# Mutating a minibinder against a Chloroflexota ferredoxin family protein

The target is a ferredoxin family protein from Chloroflexota, or possibly one domain of it.

Target sequence: MSARDDVLPGLEEKYQLYLGIPRHLIPWHPTIDPEKCVGCKECIKFCHDTVYAYDKDKRKVYVANPWHCQVYCQSCTHACNKDAITFPDRREVKARIRELRAQYPPA

Starting binder, 66 residues: GKLLRMFLKMKKKFKKQGSTPKEIAKALAKAGFPPHVINVAENFDDDDDPEEIFEAIKQVVRRNEN

A model of the two together, with the target as the first chain:
């Protein structure tokens, strides 16, 4: 199975693959608890990959680009003083990546 | 990209020495790489496949160089 056949339309090319695996198949991205988020935008300022955006109507941050998130990165939790940002269990994602690497061998 | 070329040069040394993720992060910091590149190495453990670590760093360096 070719990784190029499973790309996500609308996702910029530099974000499409991780280790030859279609990035959107890897379940690594932040989740924001809207009950804890106060809209301070510090996570937006922190993230180099524009994962977050601001909802002016709700005055809260949301995850606009989950697949921009670097796999295993969770450094933005240090920018959030409300503990509103959570990430999946690294071990579970690592196991999933090992399965996916078998389906998408390197070229 | 000059950061990519510098990383690929350092990668040869890391492979020869069997460098751990912590040692890779320290070397990248000493060489002046941006913190978000250094942090990639810190996301891995000593029992991880070094080639996965190198490819992850390479991908982030490429994003940095447009």
């Amino acid at each position: 199975m070719s990784a190029r056949d499973d790309v996500l339309p609308g996702l910029e090319e530099k974000y499409q693959l991780y280790l030859g695996i279609p990035r959107h198949l890897i379940p690594w991205h932040p989740t924001i608890d809207p009950e804890k988020c106060v809209g301070c935008k510090e996570c937006i300022k922190f993230c180099h990959d524009t994962v977050y955006a601001y909802d002016k109507d709700k005055r809260k941050v949301y995850v606009a680009n989950p697949w921009h998130c670097q796999v295993y990165c969770q450094s933005c939790t240090h920018a959030c003083n409300k503990d509103a940002i959570t990430f999946p269990d690294r071990r579970e994602v690592k196991a999933r990546i090992r399965e996916l690497r078998a389906q998408y061998p390197p070229a | 990209g000059k950061l990519l070329r510098m990383f690929l040069k350092m990668k040869k040394k890391f492979k020869k020495q069997g460098s751990t993720p912590k040692e890779i992060a320290k070397a990248l910091a000493k060489a002046g790489f941006p913190p978000h590149v250094i942090n990639v190495a810190e996301n891995f453990d000593d029992d991880d496949d070094p080639e996965e670590i190198f490819e992850a760093i390479k991908q982030v360096v490429r994003r940095n160089e447009n």

The starting design sits on the target through its third and fourth helices and the loop between them. From helix 3, H36 rests against target H48, while N43 lies against target Y72 and hydrogen-bonds to its backbone and to target R90. In the loop, F44 also meets Y72, and D48 forms a salt bridge with target K94. Helix 4 runs past target Y15, L17, L19 and Q70, and its R63 pairs with target D49.

Every structure and binding effect here comes from computation, not experiment. Each variant is made from the parent, the best design so far, and its mutations are carried forward only if it becomes the new parent. Mutations always refer to the binder.

## F44Q + R63V

F44 lies against target Y72. R63 touches target Y15, pairs with target D49 and hydrogen-bonds to the backbone of target H68. Engineered into the parent, these mutations are predicted to loosen binding. No reliable pose emerges. Losing the aromatic ring, the long charged side chain, or both could be responsible.

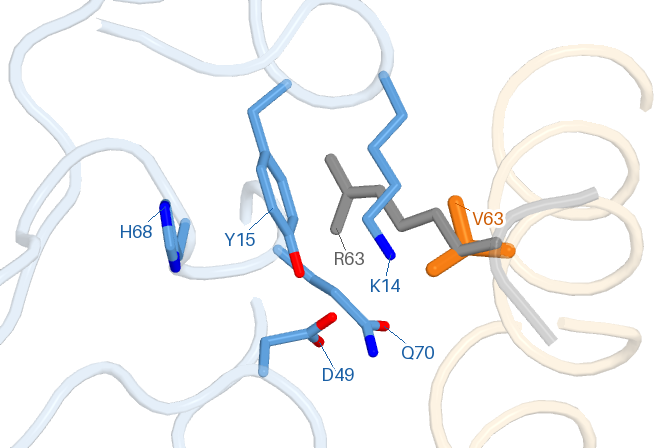
R63V, overlaid on the parent's pose near target Y15, D49 and H68, with the old side chain gray, the new one orange and target residues blue. Each close-up shows one of several predicted models, with close polar atoms joined by dashes; the discussion ignores those that don't recur across predictions.

## N39S + D45E

N39 only grazes target S75, and loop residue D45 has no steady partner. If tested, this variant should come out about level with the parent, which stays. S39 still just brushes S75. E45 forms salt bridges with target R90 and K94, but binder R63 loses its bond to the target H68 backbone, so gains and losses may cancel.

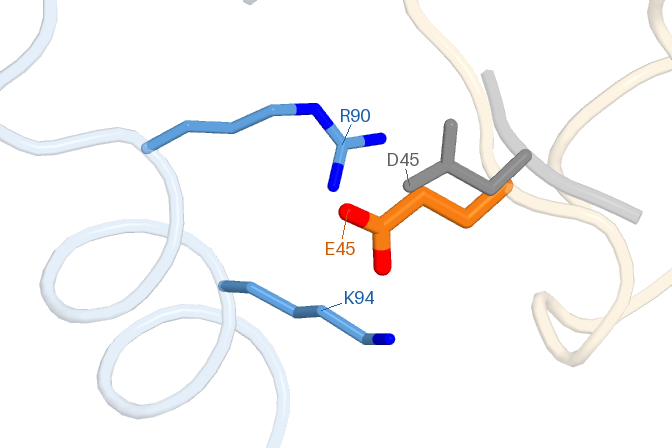
D45E beside target R90 and K94.

## F44L + D48Q

These neighbors in the loop contact target Y72 and K94, respectively. The variant shows reduced predicted binding and cannot be placed with confidence. Leucine offers less flat surface to a tyrosine, and neutral glutamine cannot form a salt bridge. Either may matter.

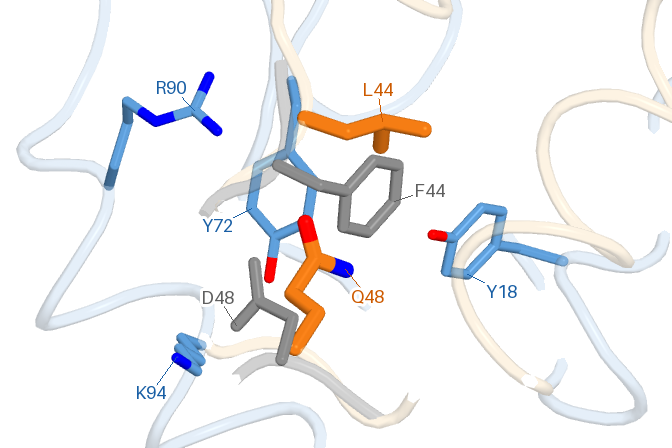
F44L and D48Q near target Y72, R90 and K94.

## F44L + D49R + A56K

F44 sits on target Y72, binder D49 has no lasting contact, and A56 in helix 4 grazes target Y18. Together, the mutations are expected to weaken binding. Again the pose is uncertain. Besides losing the ring, the binder gains positive charge, which may suit the target's nearby basic residues poorly.

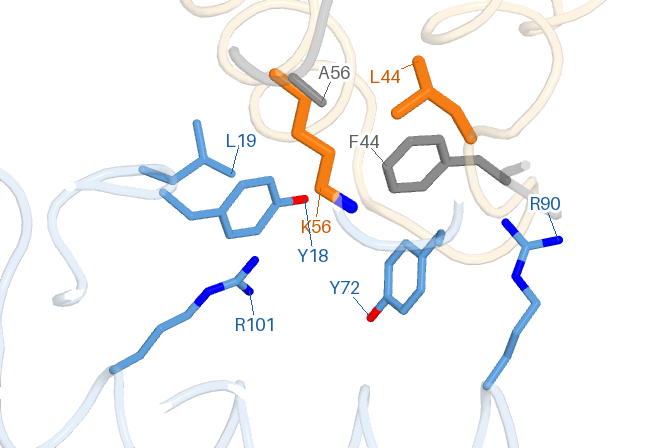
F44L and A56K near target Y18, L19, Y72 and R90.

## N39S + E55L

N39 in helix 3 scarcely reaches target S75, while E55 in helix 4 leans on target L19. In a test, this variant should come out ahead, and it becomes the parent.

S39 now nestles against target C73 and S75 and hydrogen-bonds to the backbone of Q74 and S75. L55 gives target L19 a nonpolar partner. Binder P35 and H36 settle on target F46, and H36 trades target H48 for C73, although R63 loses its bonds to target D49 and H68. Serine made no such contacts alongside D45E, so the benefit may depend on the combination.

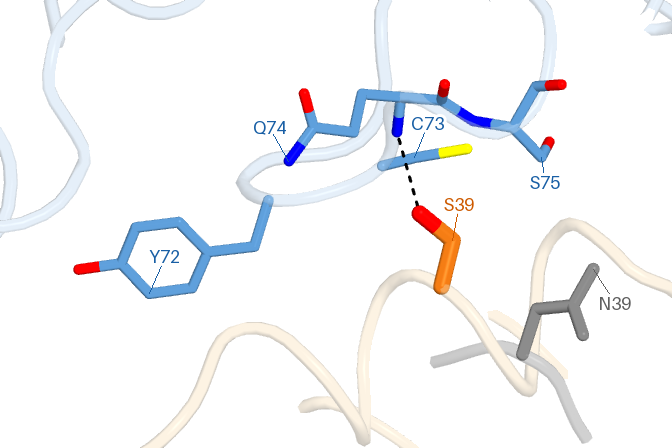
N39S beside target C73, Q74 and S75.

## F44L + A56S + R63I

In this parent, F44 contacts target Y72 and A56 contacts target Y18. R63 lies along target Y15 and Q70 and bonds to the backbone of target K14. The variant shows weaker modelled binding.

L44 keeps Y72 and S56 hydrogen-bonds to Y18, but I63 retains only Q70. Binder H36 leaves target F46 and C73, and binder K22 approaches the like-charged target R90. Isoleucine's short reach is one plausible cost among several.

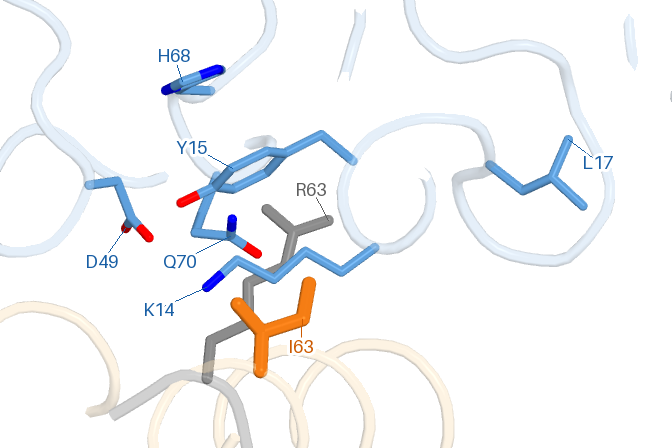
R63I near target K14, Y15 and Q70.

## N43Q + D48E

N43 lies against target Y72 and R90 and hydrogen-bonds to both, as well as to target Q74. D48 pairs with target R90 and K94. Introduced into the parent, the mutations are predicted to loosen binding sharply.

Each adds just one methylene group. Q43 loses the bond to the Y72 backbone, E48 keeps only K94, and binder D47 loses its own salt bridge to K94. This polar network apparently depends on side-chain length.

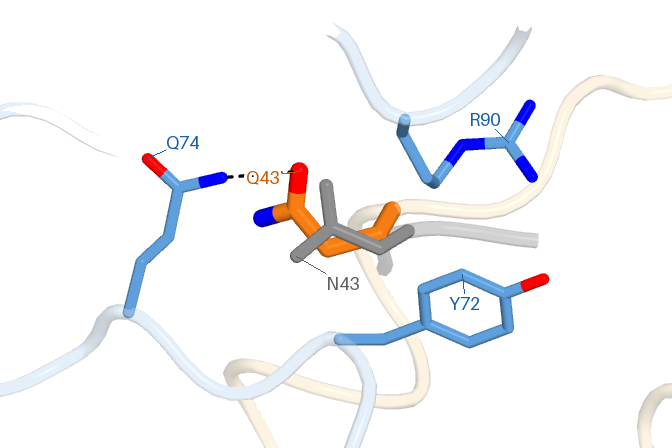
N43Q among target Y72, Q74 and R90.

## K11I + Q59E

K11 in helix 1 has no regular contact with the target, and Q59 in helix 4 hydrogen-bonds to the backbone of target L17. If tested, the pair should fall behind the parent.

I11 also makes no steady contact, while E59 gives up the bond and rests on target Y18 and L19. Binder D45 and D47 lose target K94, though D45 gains target R91. These mixed changes do not identify a cause.

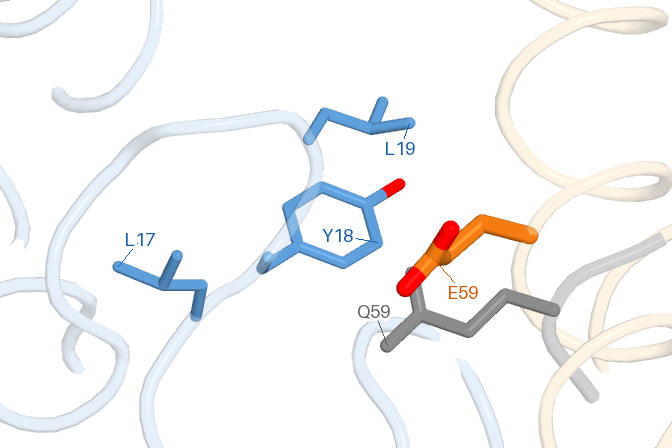
Q59E beside target L17, Y18 and L19.

## D48M + L55V + R63Y

D48 pairs with target R90 and K94, L55 touches target L19, and R63 reaches target K14, Y15 and Q70. The variant shows greatly reduced predicted binding, with no dependable pose. Removing charged contacts on both sides of the interface probably contributes, but the three effects cannot be separated.

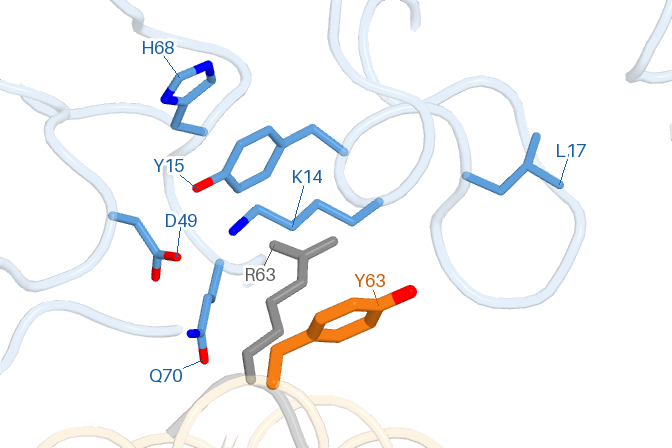
R63Y, overlaid on the parent's pose near target K14, Y15 and Q70.

## H36F + S39P

H36 contacts target F46 and C73, and S39 bonds to the backbone of target Q74 and S75. Built into the parent, these mutations are expected to weaken binding severely.

F36 moves to target H48, P39 hardly reaches S75, and binder N43 loses its bond to Q74. Proline has no hydroxyl to offer and can distort a helix, a likely cost, though phenylalanine may share the blame.

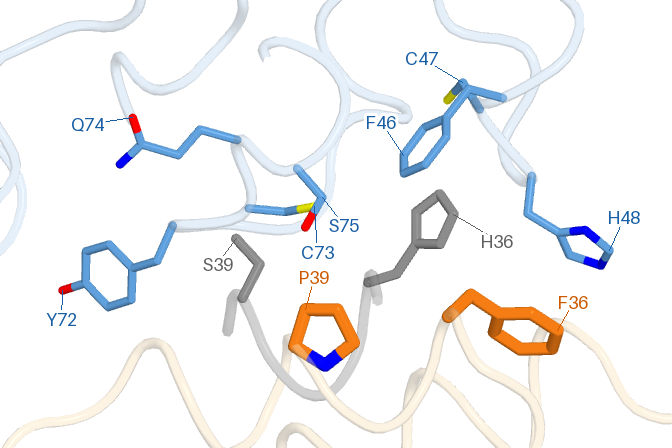
H36F and S39P near target F46, H48, C73, Q74 and S75.

## N43W + D45E + D48G

N43 bonds to target Y72, Q74 and R90, while D45 and D48 each pair with target R90 and K94. When tested, this variant should land far behind the parent. It has no convincing pose. D45E was tolerated in an earlier background, so suspicion falls on bulky tryptophan in a close polar site and on the charge lost at 48.

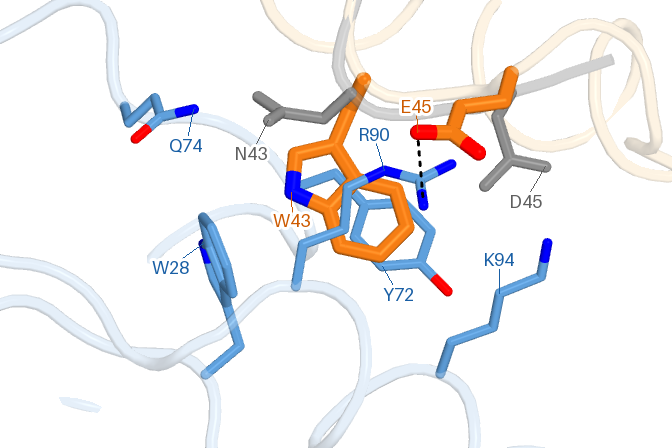
N43W and D45E near target Y72, Q74, R90 and K94.

## N43L + D48E

N43 again holds target Y72, Q74 and R90, and D48 holds target R90 and K94. The variant shows much poorer computed binding and no trustworthy pose. Leucine is near asparagine in size, but its side chain cannot hydrogen-bond. D48E also accompanied N43Q, however, and could contribute to both losses.

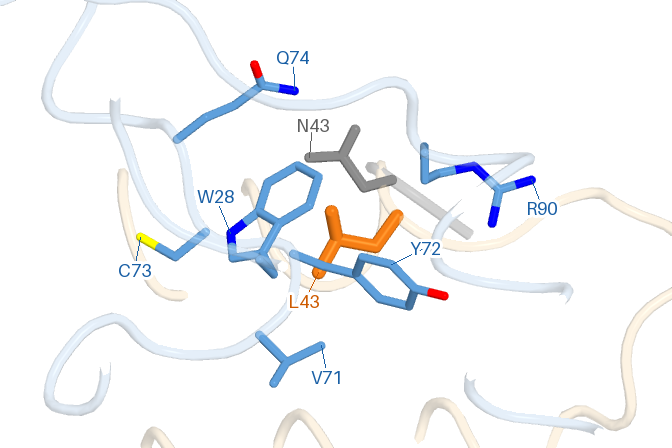
N43L, overlaid on the parent's pose near target Y72, Q74 and R90.

## E42S + Q59E + V60A

E42 in helix 3 has no steady partner, Q59 bonds to the backbone of target L17, and V60 presses on target Q70. Engineered into the parent, the mutations are predicted to tighten binding greatly, giving a new parent.

S42 makes no lasting contact, E59 lies on target Y18 and L19, and A60 only skims Q70. Binder H36 and V40 now reach Q70, and V40 also meets target Y72, while L55 leaves L19. The smaller alanine may let helix 3 settle closer. Q59E was part of a losing variant earlier, and no single mutation can take the credit.

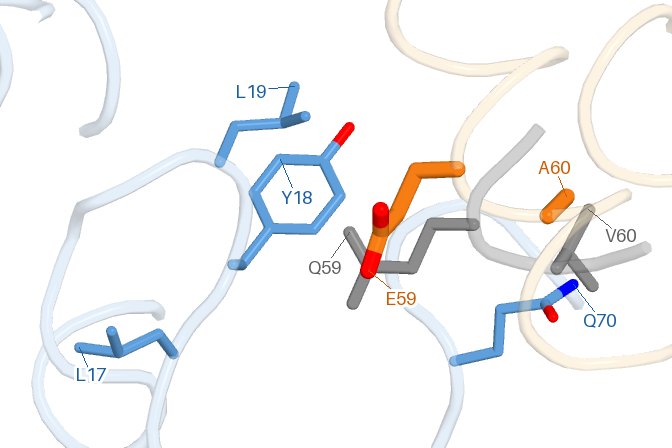
Q59E and V60A near target Y18, L19 and Q70.

## H36Q + D49P

H36 touches target F46 and C73 and bonds through its backbone to target Q70. Binder D49, in the loop, has no stable contact. If tested, this variant should beat the parent, and it is carried forward.

Q36 keeps only C73, P49 brushes target R98, and binder A56 gains target Y72. The contacts do not readily explain the improvement. Proline might stiffen the loop in a useful shape.

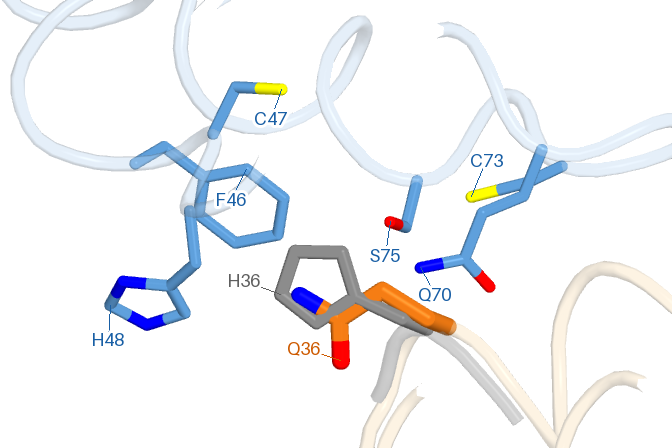
H36Q near target F46, Q70 and C73.

## N43E + E52D + E59K

N43 bonds to target Y72, Q74, R90 and K94. E52 pairs with target R98, and E59 rests on target Y18 and L19. The variant shows far weaker predicted binding, and its pose is unresolved. Glutamate cannot replace asparagine as a donor to a backbone carbonyl, although the shorter acid at 52 or the reversed charge at 59 could also hurt.

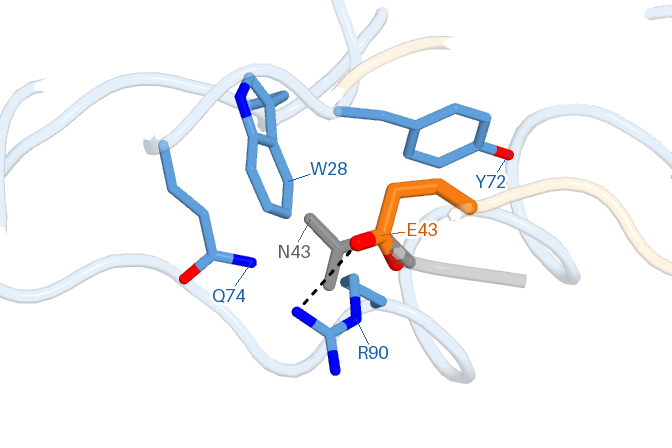
N43E near target Y72, Q74 and R90.

## V40Y + A56V + R63Q

V40 sits against target Y72 and C73, and A56 against Y72. R63 touches target Y15 and Q70 and again bonds to target D49 and H68. Added to the parent, the mutations are expected to loosen binding substantially.

The binder shifts. Y40 reaches target Q74, S75 and R90, V56 stays on Y72, and Q63 moves to target F46, H48 and D49. Binder Q36 and S39 lose target C73, and S39 also loses its bond to Q74. The added bulk may displace helix 3, so new contacts come at the expense of existing ones.

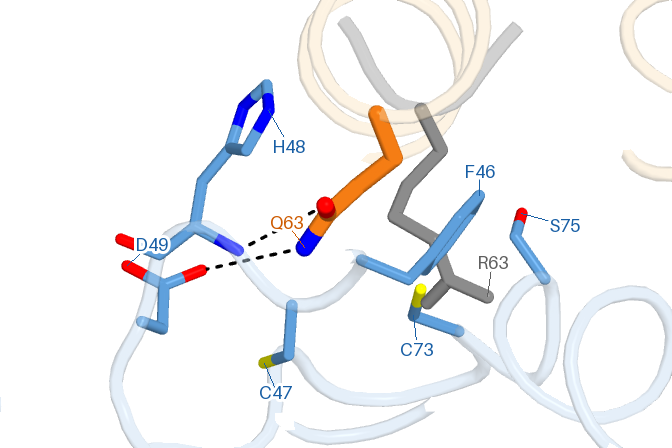
R63Q near target F46, H48 and D49, with the old binder overlaid on the new pose.

## The resulting design

The best design carries H36Q + N39S + E42S + D49P + E55L + Q59E + V60A. It is predicted to bind far better than the start, with a confidently modelled interface.

Final sequence: GKLLRMFLKMKKKFKKQGSTPKEIAKALAKAGFPPQVISVASNFDDDDPPEEIFLAIKEAVRRNEN

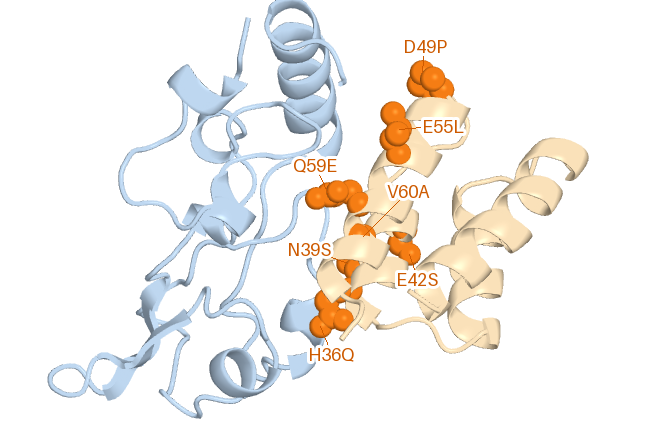
The final complex, with the target pale blue, the binder pale orange and side chains that differ from the start as orange spheres.

## What the predictions favor

Because mutations came in groups, these preferences are inferences. Against the target's loop from Y72 to Q74 and the adjoining S75, the predictions favor compact binder residues: serine at 39 and asparagine at 43 for backbone hydrogen bonds, and valine at 40 and alanine at 56 for close packing. Phenylalanine at 44 covers target Y72, and glutamine at 36 meets target C73.

The target's basic R90, R91, K94 and R98 favor acidic partners, here binder D45, D48 and E52. Along helix 4, E59 lies over target Y18 and L19, a small residue at 60 appears to leave room for target Q70, and R63 supplies the reach and charge to span target Y15, D49 and H68.

Every variant that replaced binder N43, F44, D48 or R63, or enlarged A56, lost predicted binding. The models also argue against proline at 39, bulk at 40 and extra positive charge near the target's basic patch.